# Mutating a nanobody against a phage head closure protein

The target is a phage head closure protein from Peribacillus, possibly a single domain of it: MNEFPHIVTIEKEGNIPDGVGGEYLGWLTFKEASDALVIPTTEGHKVFMEYDEEINSTMRVIHGEKKLRINDVIDQGGQNEILLVLCEK

The starting nanobody, numbered sequentially like the target: DVQLVESGGGLVQAGGSLGLSCAASGTISSINEMGWYRQAPGKQREMVATSIDNLLTIYADSAKGRFTISRDNAKNTVYLQMNSLKPEDTAVYYCNYRPIEGTSSRKQYWGQGTQVTVSS

Backbone model:
Amino acid sequence: MNEFPHIVTIEKEGNIPDGVGGEYLGWLTFKEASDALVIPTTEGHKVFMEYDEEINSTMRVIHGEKKLRINDVIDQGGQNEILLVLCEK
Amino acid sequence: DVQLVESGGGLVQAGGSLGLSCAASGTISSINEMGWYRQAPGKQREMVATSIDNLLTIYADSAKGRFTISRDNAKNTVYLQMNSLKPEDTAVYYCNYRPIEGTSSRKQYWGQGTQVTVSS
Repeated sequence: MNEFPHIVTIEKEGNIPDGVGGEYLGWLTFKEASDALVIPTTEGHKVFMEYDEEINSTMRVIHGEKKLRINDVIDQGGQNEILLVLCEK
Repeated sequence: DVQLVESGGGLVQAGGSLGLSCAASGTISSINEMGWYRQAPGKQREMVATSIDNLLTIYADSAKGRFTISRDNAKNTVYLQMNSLKPEDTAVYYCNYRPIEGTSSRKQYWGQGTQVTVSS
């Protein structure tokens, strides 16, 4: 049984209406309040979470006040169970 | 540096059980991954089971329901309980250690391996 002691939100870029007929590029919620194990490293952060094939390096991880850009995603152990998300500082 | 010592291998009849252990010593990170891989003759080494800091476990499909990984963090020791063994489980079983934090997070350490032989 896996235990994920932290909670993160995954965001992706998208167009947001500006209220006056235009749009700007901003961050939209892709997956809210997801269970994760967040571990800081000297190179950034390692985030372990349940496998999701749609999470990719164009997105970012929100953990508390931190906004962490995703550098890479790896299927940990190749079993489609745990995703390792490598984030920058 | 990390040193790994496996024990518990041997010969067992099909349907039997065997327990493996691996003790890590040296410079052990507070958060790490320890697990078991195996290599049969003529095959590539494959993951069997791995555990991240007693919180997350990952099993190969071939191990699910038969094998159980566990850890004693006070002893820096990982265990693999293998039940319902099959001749296809015959291999050298290797302990693996990876620090999760620090500048060498991609570095991994291997034990020398312990032979498991399952006779039909």

Every structure and every effect on binding here is computed, not measured.

## CDR3 and the target's 39–48 stretch

We begin with T103S/S105P in the nanobody's CDR3, where T103 grazes target T42 and S105 grazes target K46. Predicted affinity decreases, and the model cannot place the binder reliably. Proline may restrict the loop's shape, though we cannot separate its effect from the serine's.

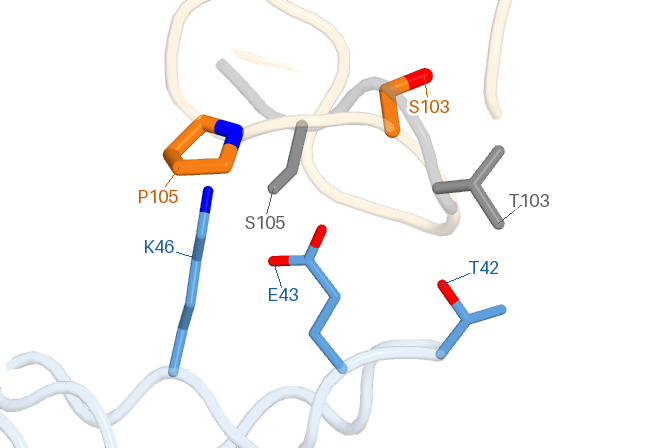
T103S/S105P near target T42, E43 and K46, with old side chains in gray, new ones in orange and target residues in blue. The close-ups each come from a single predicted structure, whose polar contacts are dashed; the text goes by what most predictions agree on, which may be fewer bonds.

Back on the starting design, E101G removes a side chain that only brushes target P40. This lowers predicted affinity and leaves the pose uncertain. So light a contact explains little, but glycine may make the loop too flexible.

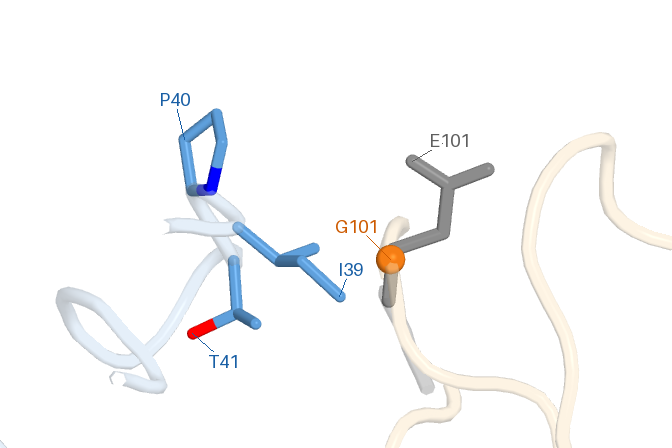
E101G beside target I39, P40 and T41.

Now take I100L/S104I/R106Q. Binder I100 rests against target I39 and F48, while S104 and R106 have no lasting contact. Predicted affinity increases, and this becomes the best design so far.

L100 keeps both hydrophobic partners and adds a backbone hydrogen bond to target K46. I104 lies against target E43 and L86, with a backbone hydrogen bond to E43, and Q106 lightly reaches the area around K46. Binder G102 and T103 gain hydrogen bonds to target T42 and E43, although binder T57 loses one to target N2. The whole loop seems better seated, with credit belonging to the mutations as a group.

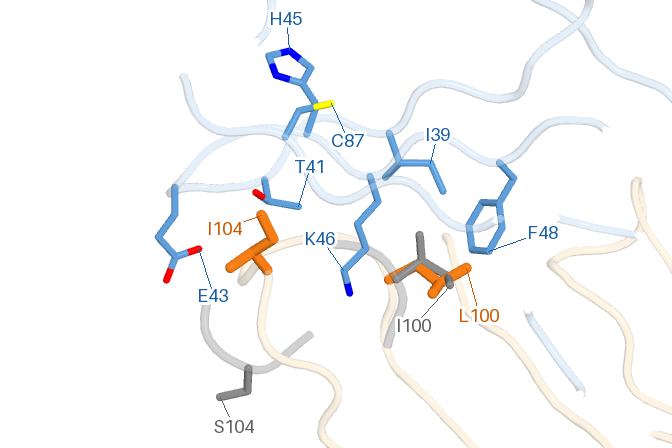
S104I and I100L among target I39, E43, K46, F48 and C87.

## CDR2 and its neighbours on the target's N-terminal side

L55I/L56W/T57S changes a run of CDR2. Binder L55 pairs its backbone with target E3 and touches P5 and L37, L56 nestles among target N2, F4, L37 and F48, and T57 has a backbone hydrogen bond to N2. We see a decrease in predicted affinity. I55 and W56 both meet target F4, and W56 reaches I82, but the backbone bonds and position 56's contact with F48 disappear. The altered shapes probably push the loop out of register.

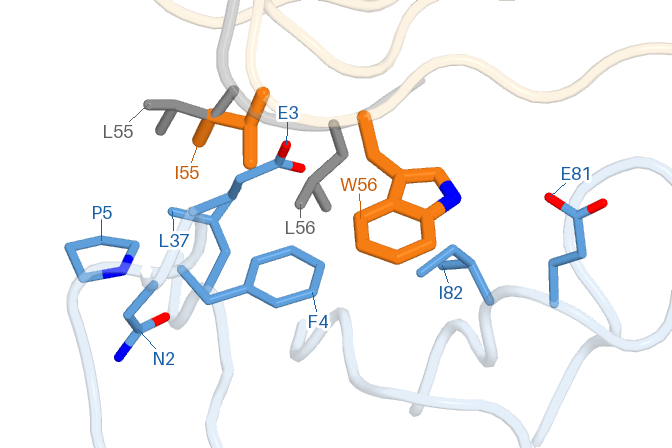
L55I and L56W near target N2, E3, F4, L37 and I82.

In L56K/I58N/T103N, we replace that same leucine, the isoleucine lying against target Q76, Q79 and I82, and the threonine bonded to target E43 and K46. Predicted affinity falls sharply, with no dependable pose. Putting charged or polar groups in place of nonpolar packing is a plausible cause.

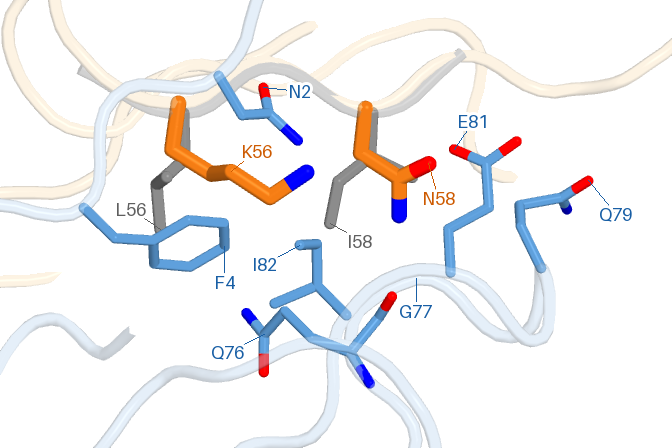
L56K and I58N beside target N2, F4, Q76, Q79 and I82.

E33Q/Y59V involves a CDR1 glutamate hydrogen-bonded to target Q76 and a CDR2 tyrosine that skims target Q79 and E81. Here predicted affinity increases, and we carry both mutations forward. Q33 keeps the bond and V59 the same faint contacts, while binder D61 now sits near the like-charged target E81. These contacts don't explain the gain, although shedding a negative charge may help against an acidic target.

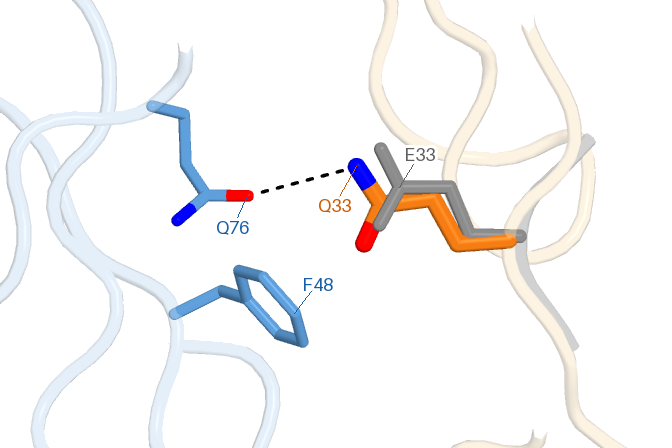
E33Q with target F48 and Q76.

## Around target I39, F48 and K46

L56Y/L100F/E101Y puts aromatic rings at both binder leucines that touch target F48, and at the glutamate that brushes target I39 and P40. The result is a large decrease in predicted affinity, and no convincing complex forms. The rings may be too bulky for the space around F48.

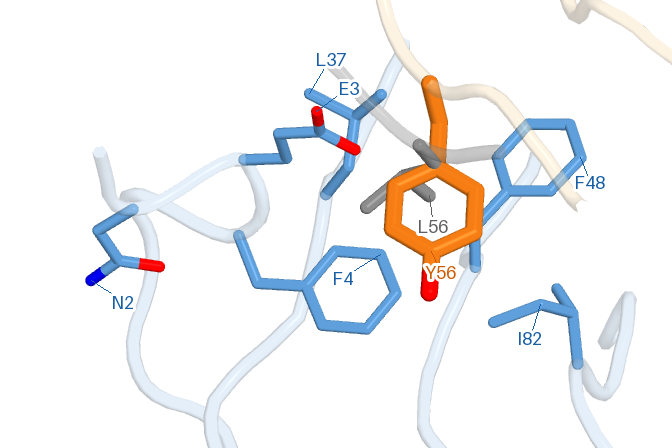
L56Y among target N2, F4, L37 and F48.

What about T57V/L100V/S105A? Binder T57 has its backbone bond to target N2, L100 covers target I39 and F48, and S105 now has a backbone hydrogen bond to target K46. Predicted affinity goes down. Both valines preserve their predecessors' contacts, but A105 loses the bond to K46. That loss could be responsible, as could the shorter side chain at 100.

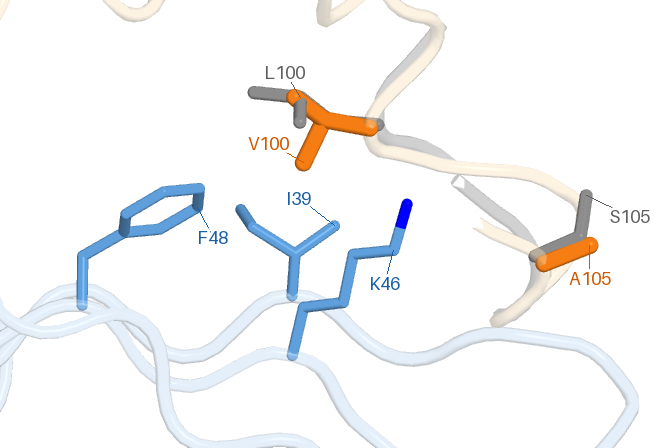
L100V and S105A beside target I39, K46 and F48.

T57P/P99R changes binder residues with backbone hydrogen bonds, T57 to target N2 and P99 to target K46. Predicted affinity decreases steeply, and the binder's position is unresolved. Adding a proline to one loop and removing one from another may distort both, and arginine would bring positive charge near K46.

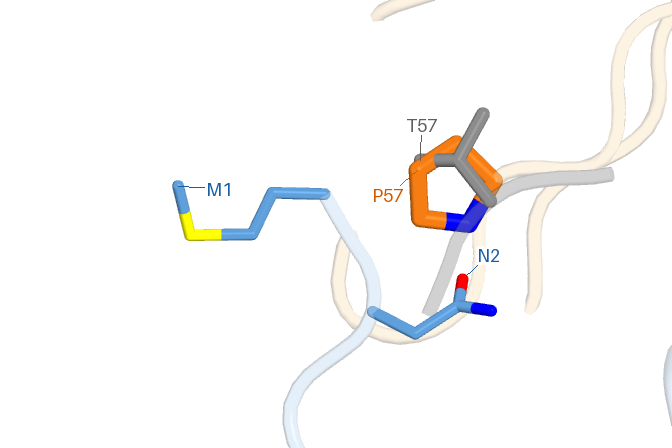
T57P next to target M1 and N2.

With Q33N/E101A/Q106E, we alter the binder's hydrogen bond partner for target Q76, its light contact with target I39 and P40, and a glutamine just reaching target I74 and L86. There is a large drop in predicted affinity, without a trustworthy pose. Asparagine may be too short to reach Q76, and glutamate may sit poorly beside nonpolar residues.

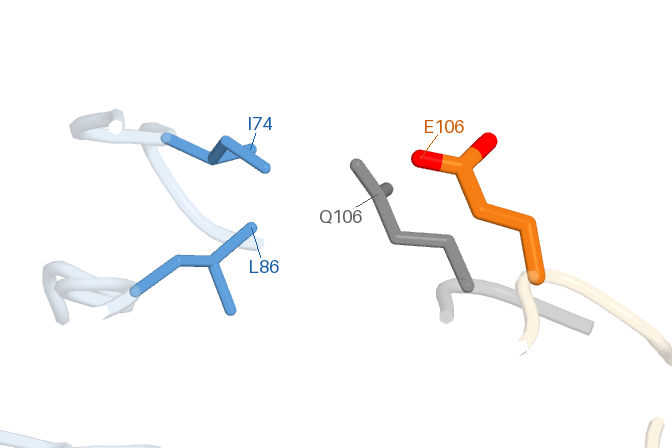
Q106E near target I74 and L86.

Consider L55F/S105W. Binder L55 pairs with the backbone of target E3 and leans on P5 and L37, while S105 has its backbone bond to target K46. Predicted affinity is much lower, and the model settles on no clear arrangement. Large rings might prevent the close approach that these bonds need.

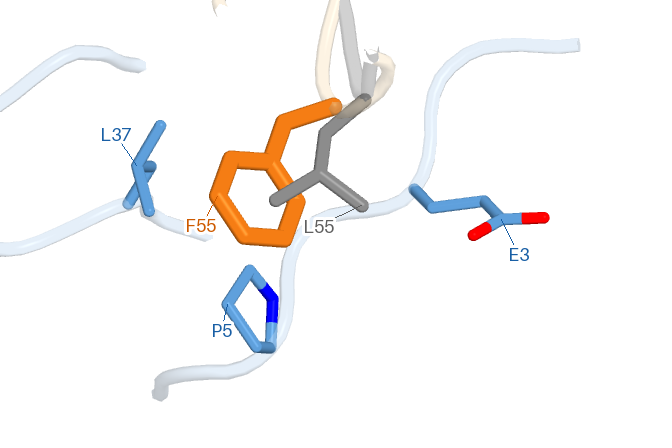
L55F beside target E3, P5 and L37.

I31V trims a methyl group from a CDR1 residue resting on target I39. Predicted affinity is essentially unchanged, and we keep I31. Valine makes the same contact, so the extra carbon apparently contributes little.

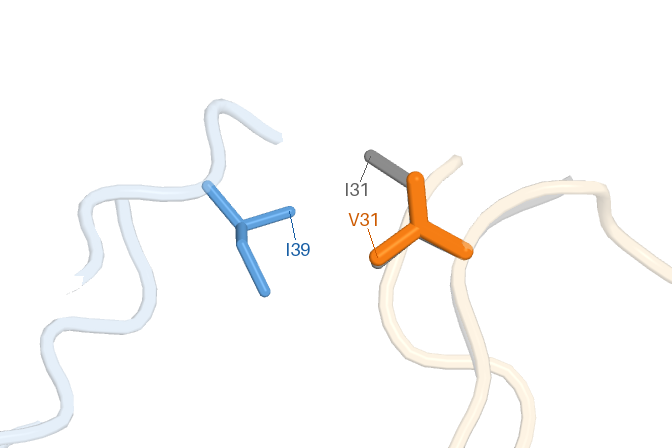
I31V against target I39.

## The base of CDR3 and the loops around it

R98I replaces a binder arginine that makes no persistent contact with the target. Predicted affinity rises, giving us a new best design so far. I98 has no lasting contact either, but binder Q106 now hydrogen-bonds to target K46 and lies against L84, and framework M47 trades target Q79 for Q76. The effect is presumably indirect: isoleucine may steady the base of CDR3, or removing a positive charge may ease the approach to K46.

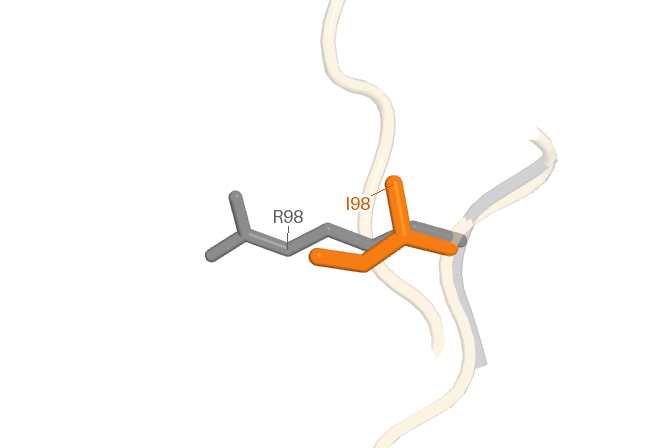
R98I, with no target residue close enough to be drawn.

V59Y/L100I/I104S restores starting residues. Binder V59 skims target Q79 and E81, L100 covers target I39 and F48, and I104 lies along target E43, L86 and C87. Predicted affinity decreases greatly, and the pose shifts.

I100 keeps the leucine's contacts and Y59 gains a backbone bond to target N2, but S104 only grazes E43. Binder L55 also loses its backbone pairing with target E3. The missing hydrophobic anchor at 104 is a likely contributor.

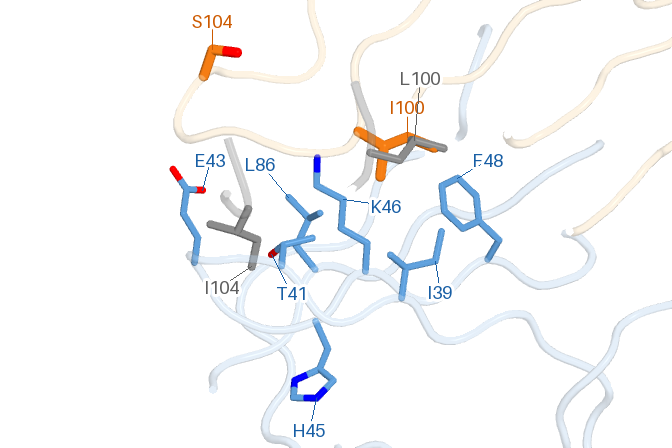
L100I and I104S among target I39, E43, K46, F48 and L86.

I52L/I58M changes CDR2 residues that touch target F48 and the target's Q76, Q79 and I82 patch, respectively. Predicted affinity drops a long way. Both replacements keep those partners, and L52 even adds target L37. Elsewhere, binder G102 loses its backbone pairing with target T42, and binder L55 leaves target P5. Perhaps the isoleucines' branched shape helps position the loops, something that hydrophobicity alone cannot supply.

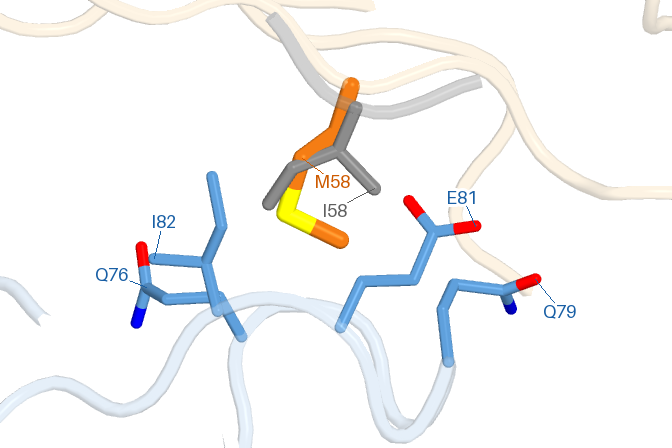
I58M beside target Q76, Q79, E81 and I82.

L56G/L100F returns to the binder leucines flanking target F48, with L56 also touching target N2, F4 and L37, and L100 touching I39. Predicted affinity decreases markedly, and no reliable pose emerges. Glycine probably leaves a cavity, while phenylalanine may crowd its site. Both mutants carrying F100 fare badly, but each also changes L56.

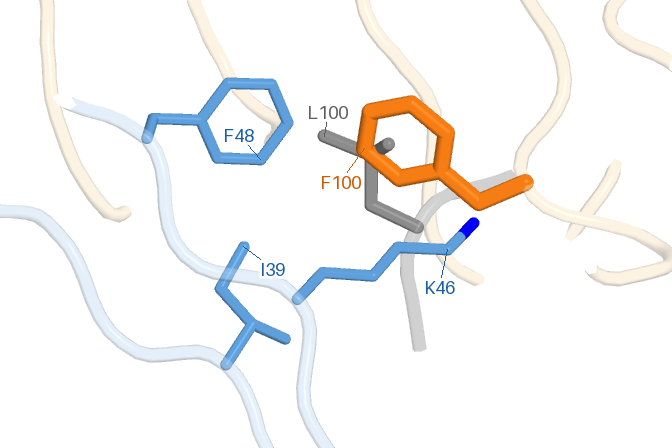
L100F near target I39, K46 and F48.

L100I/I104S/Q106R reverses the earlier CDR3 trio. At present, L100 contacts target I39, F48 and K46, I104 contacts target E43, L86 and C87, and Q106 contacts target K46 and L84. The decrease in predicted affinity is large, and the binder moves. I100 retains only I39, S104 merely brushes E43, and R106 forms a salt bridge with target D72 instead. That ion pair apparently cannot make up for the lost packing and hydrogen bonds.

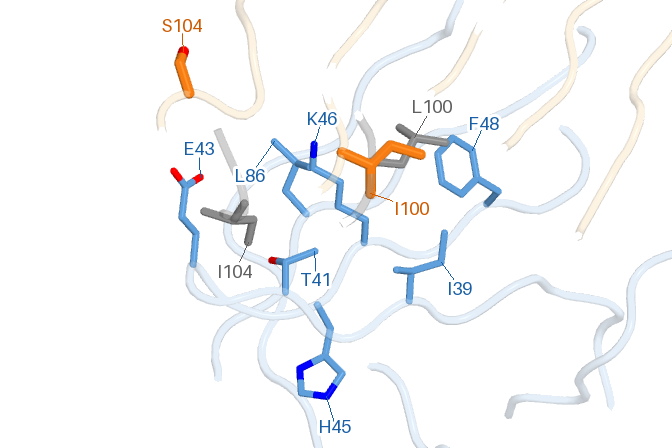
L100I and I104S with target I39, E43, K46, F48 and L86.

## Around target Q76, Q79 and L84

V59Y/Q106D swaps the valine that skims target Q79 and E81 and the glutamine that bonds to target K46 and rests on L84. Predicted affinity declines. Y59 makes the same light contacts, D106 has no stable partner, and binder Q33 loses its bond to target Q76. Aspartate may be too short here, despite a charge that could attract lysine, though the tyrosine may share the blame.

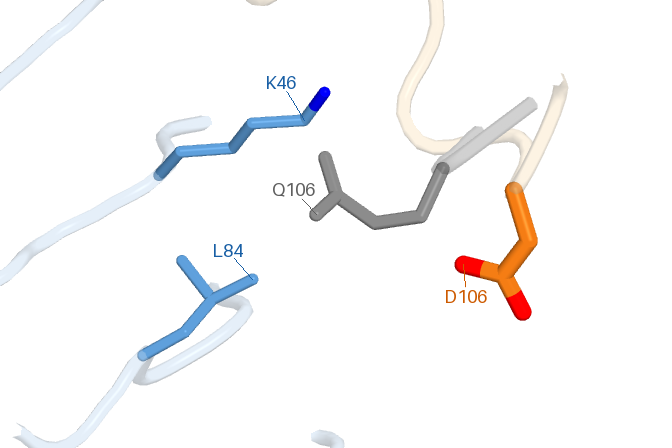
Q106D near target K46 and L84.

I58P puts proline where the binder's isoleucine lies against target Q76, Q79 and I82. Once more, predicted affinity decreases. P58 makes no lasting contact, and binder L55 loses its hold on target E3, P5 and L37. Binder I52 picks up target I82, but proline seems both to remove useful packing and to reshape CDR2.

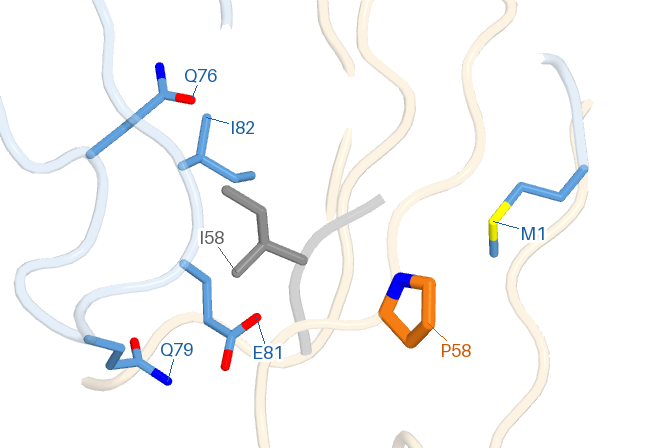
I58P beside target Q76, Q79 and I82.

## What this target wants from a binder

The best design overall carries E33Q/Y59V/R98I/I100L/S104I/Q106 in place of the starting residues, the last through R106Q. Its modelled interface is confident, and its predicted affinity is far higher than at the start.

Its sequence is: DVQLVESGGGLVQAGGSLGLSCAASGTISSINQMGWYRQAPGKQREMVATSIDNLLTIVADSAKGRFTISRDNAKNTVYLQMNSLKPEDTAVYYCNYIPLEGTISQKQYWGQGTQVTVSS

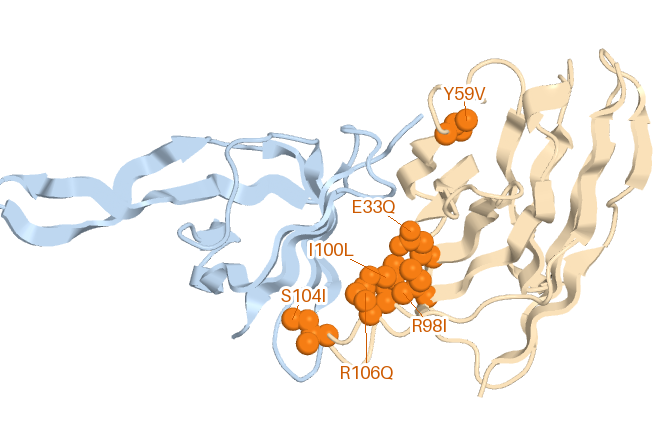
The whole final complex, with the target in pale blue, the binder in pale orange and side chains that differ from the start as orange spheres.

The predictions favor medium-sized aliphatic side chains over the target's L37, I39 and F48: binder I52, L55, L56 and L100, with isoleucine or valine at 31. They also favor binder I58 against target Q76, Q79 and I82, and binder I104 against target E43, L86 and C87.

Around that packing, they favor neutral glutamines at binder 33 and 106, reaching target Q76 and K46, and isoleucine over arginine at 98. Backbone hydrogen bonds tie CDR2 to target N2 and E3, and CDR3 to target T42, E43 and K46. Framework K64 keeps a salt bridge with target E81.

The predictions argue against aromatic rings at binder 55, 56, 100 and 105, charged residues at 56 and 106, glycine at 56 or 101, and new prolines in the contact loops. Most of these warnings come from combined mutations, so they are firmer for the combinations than for any single residue.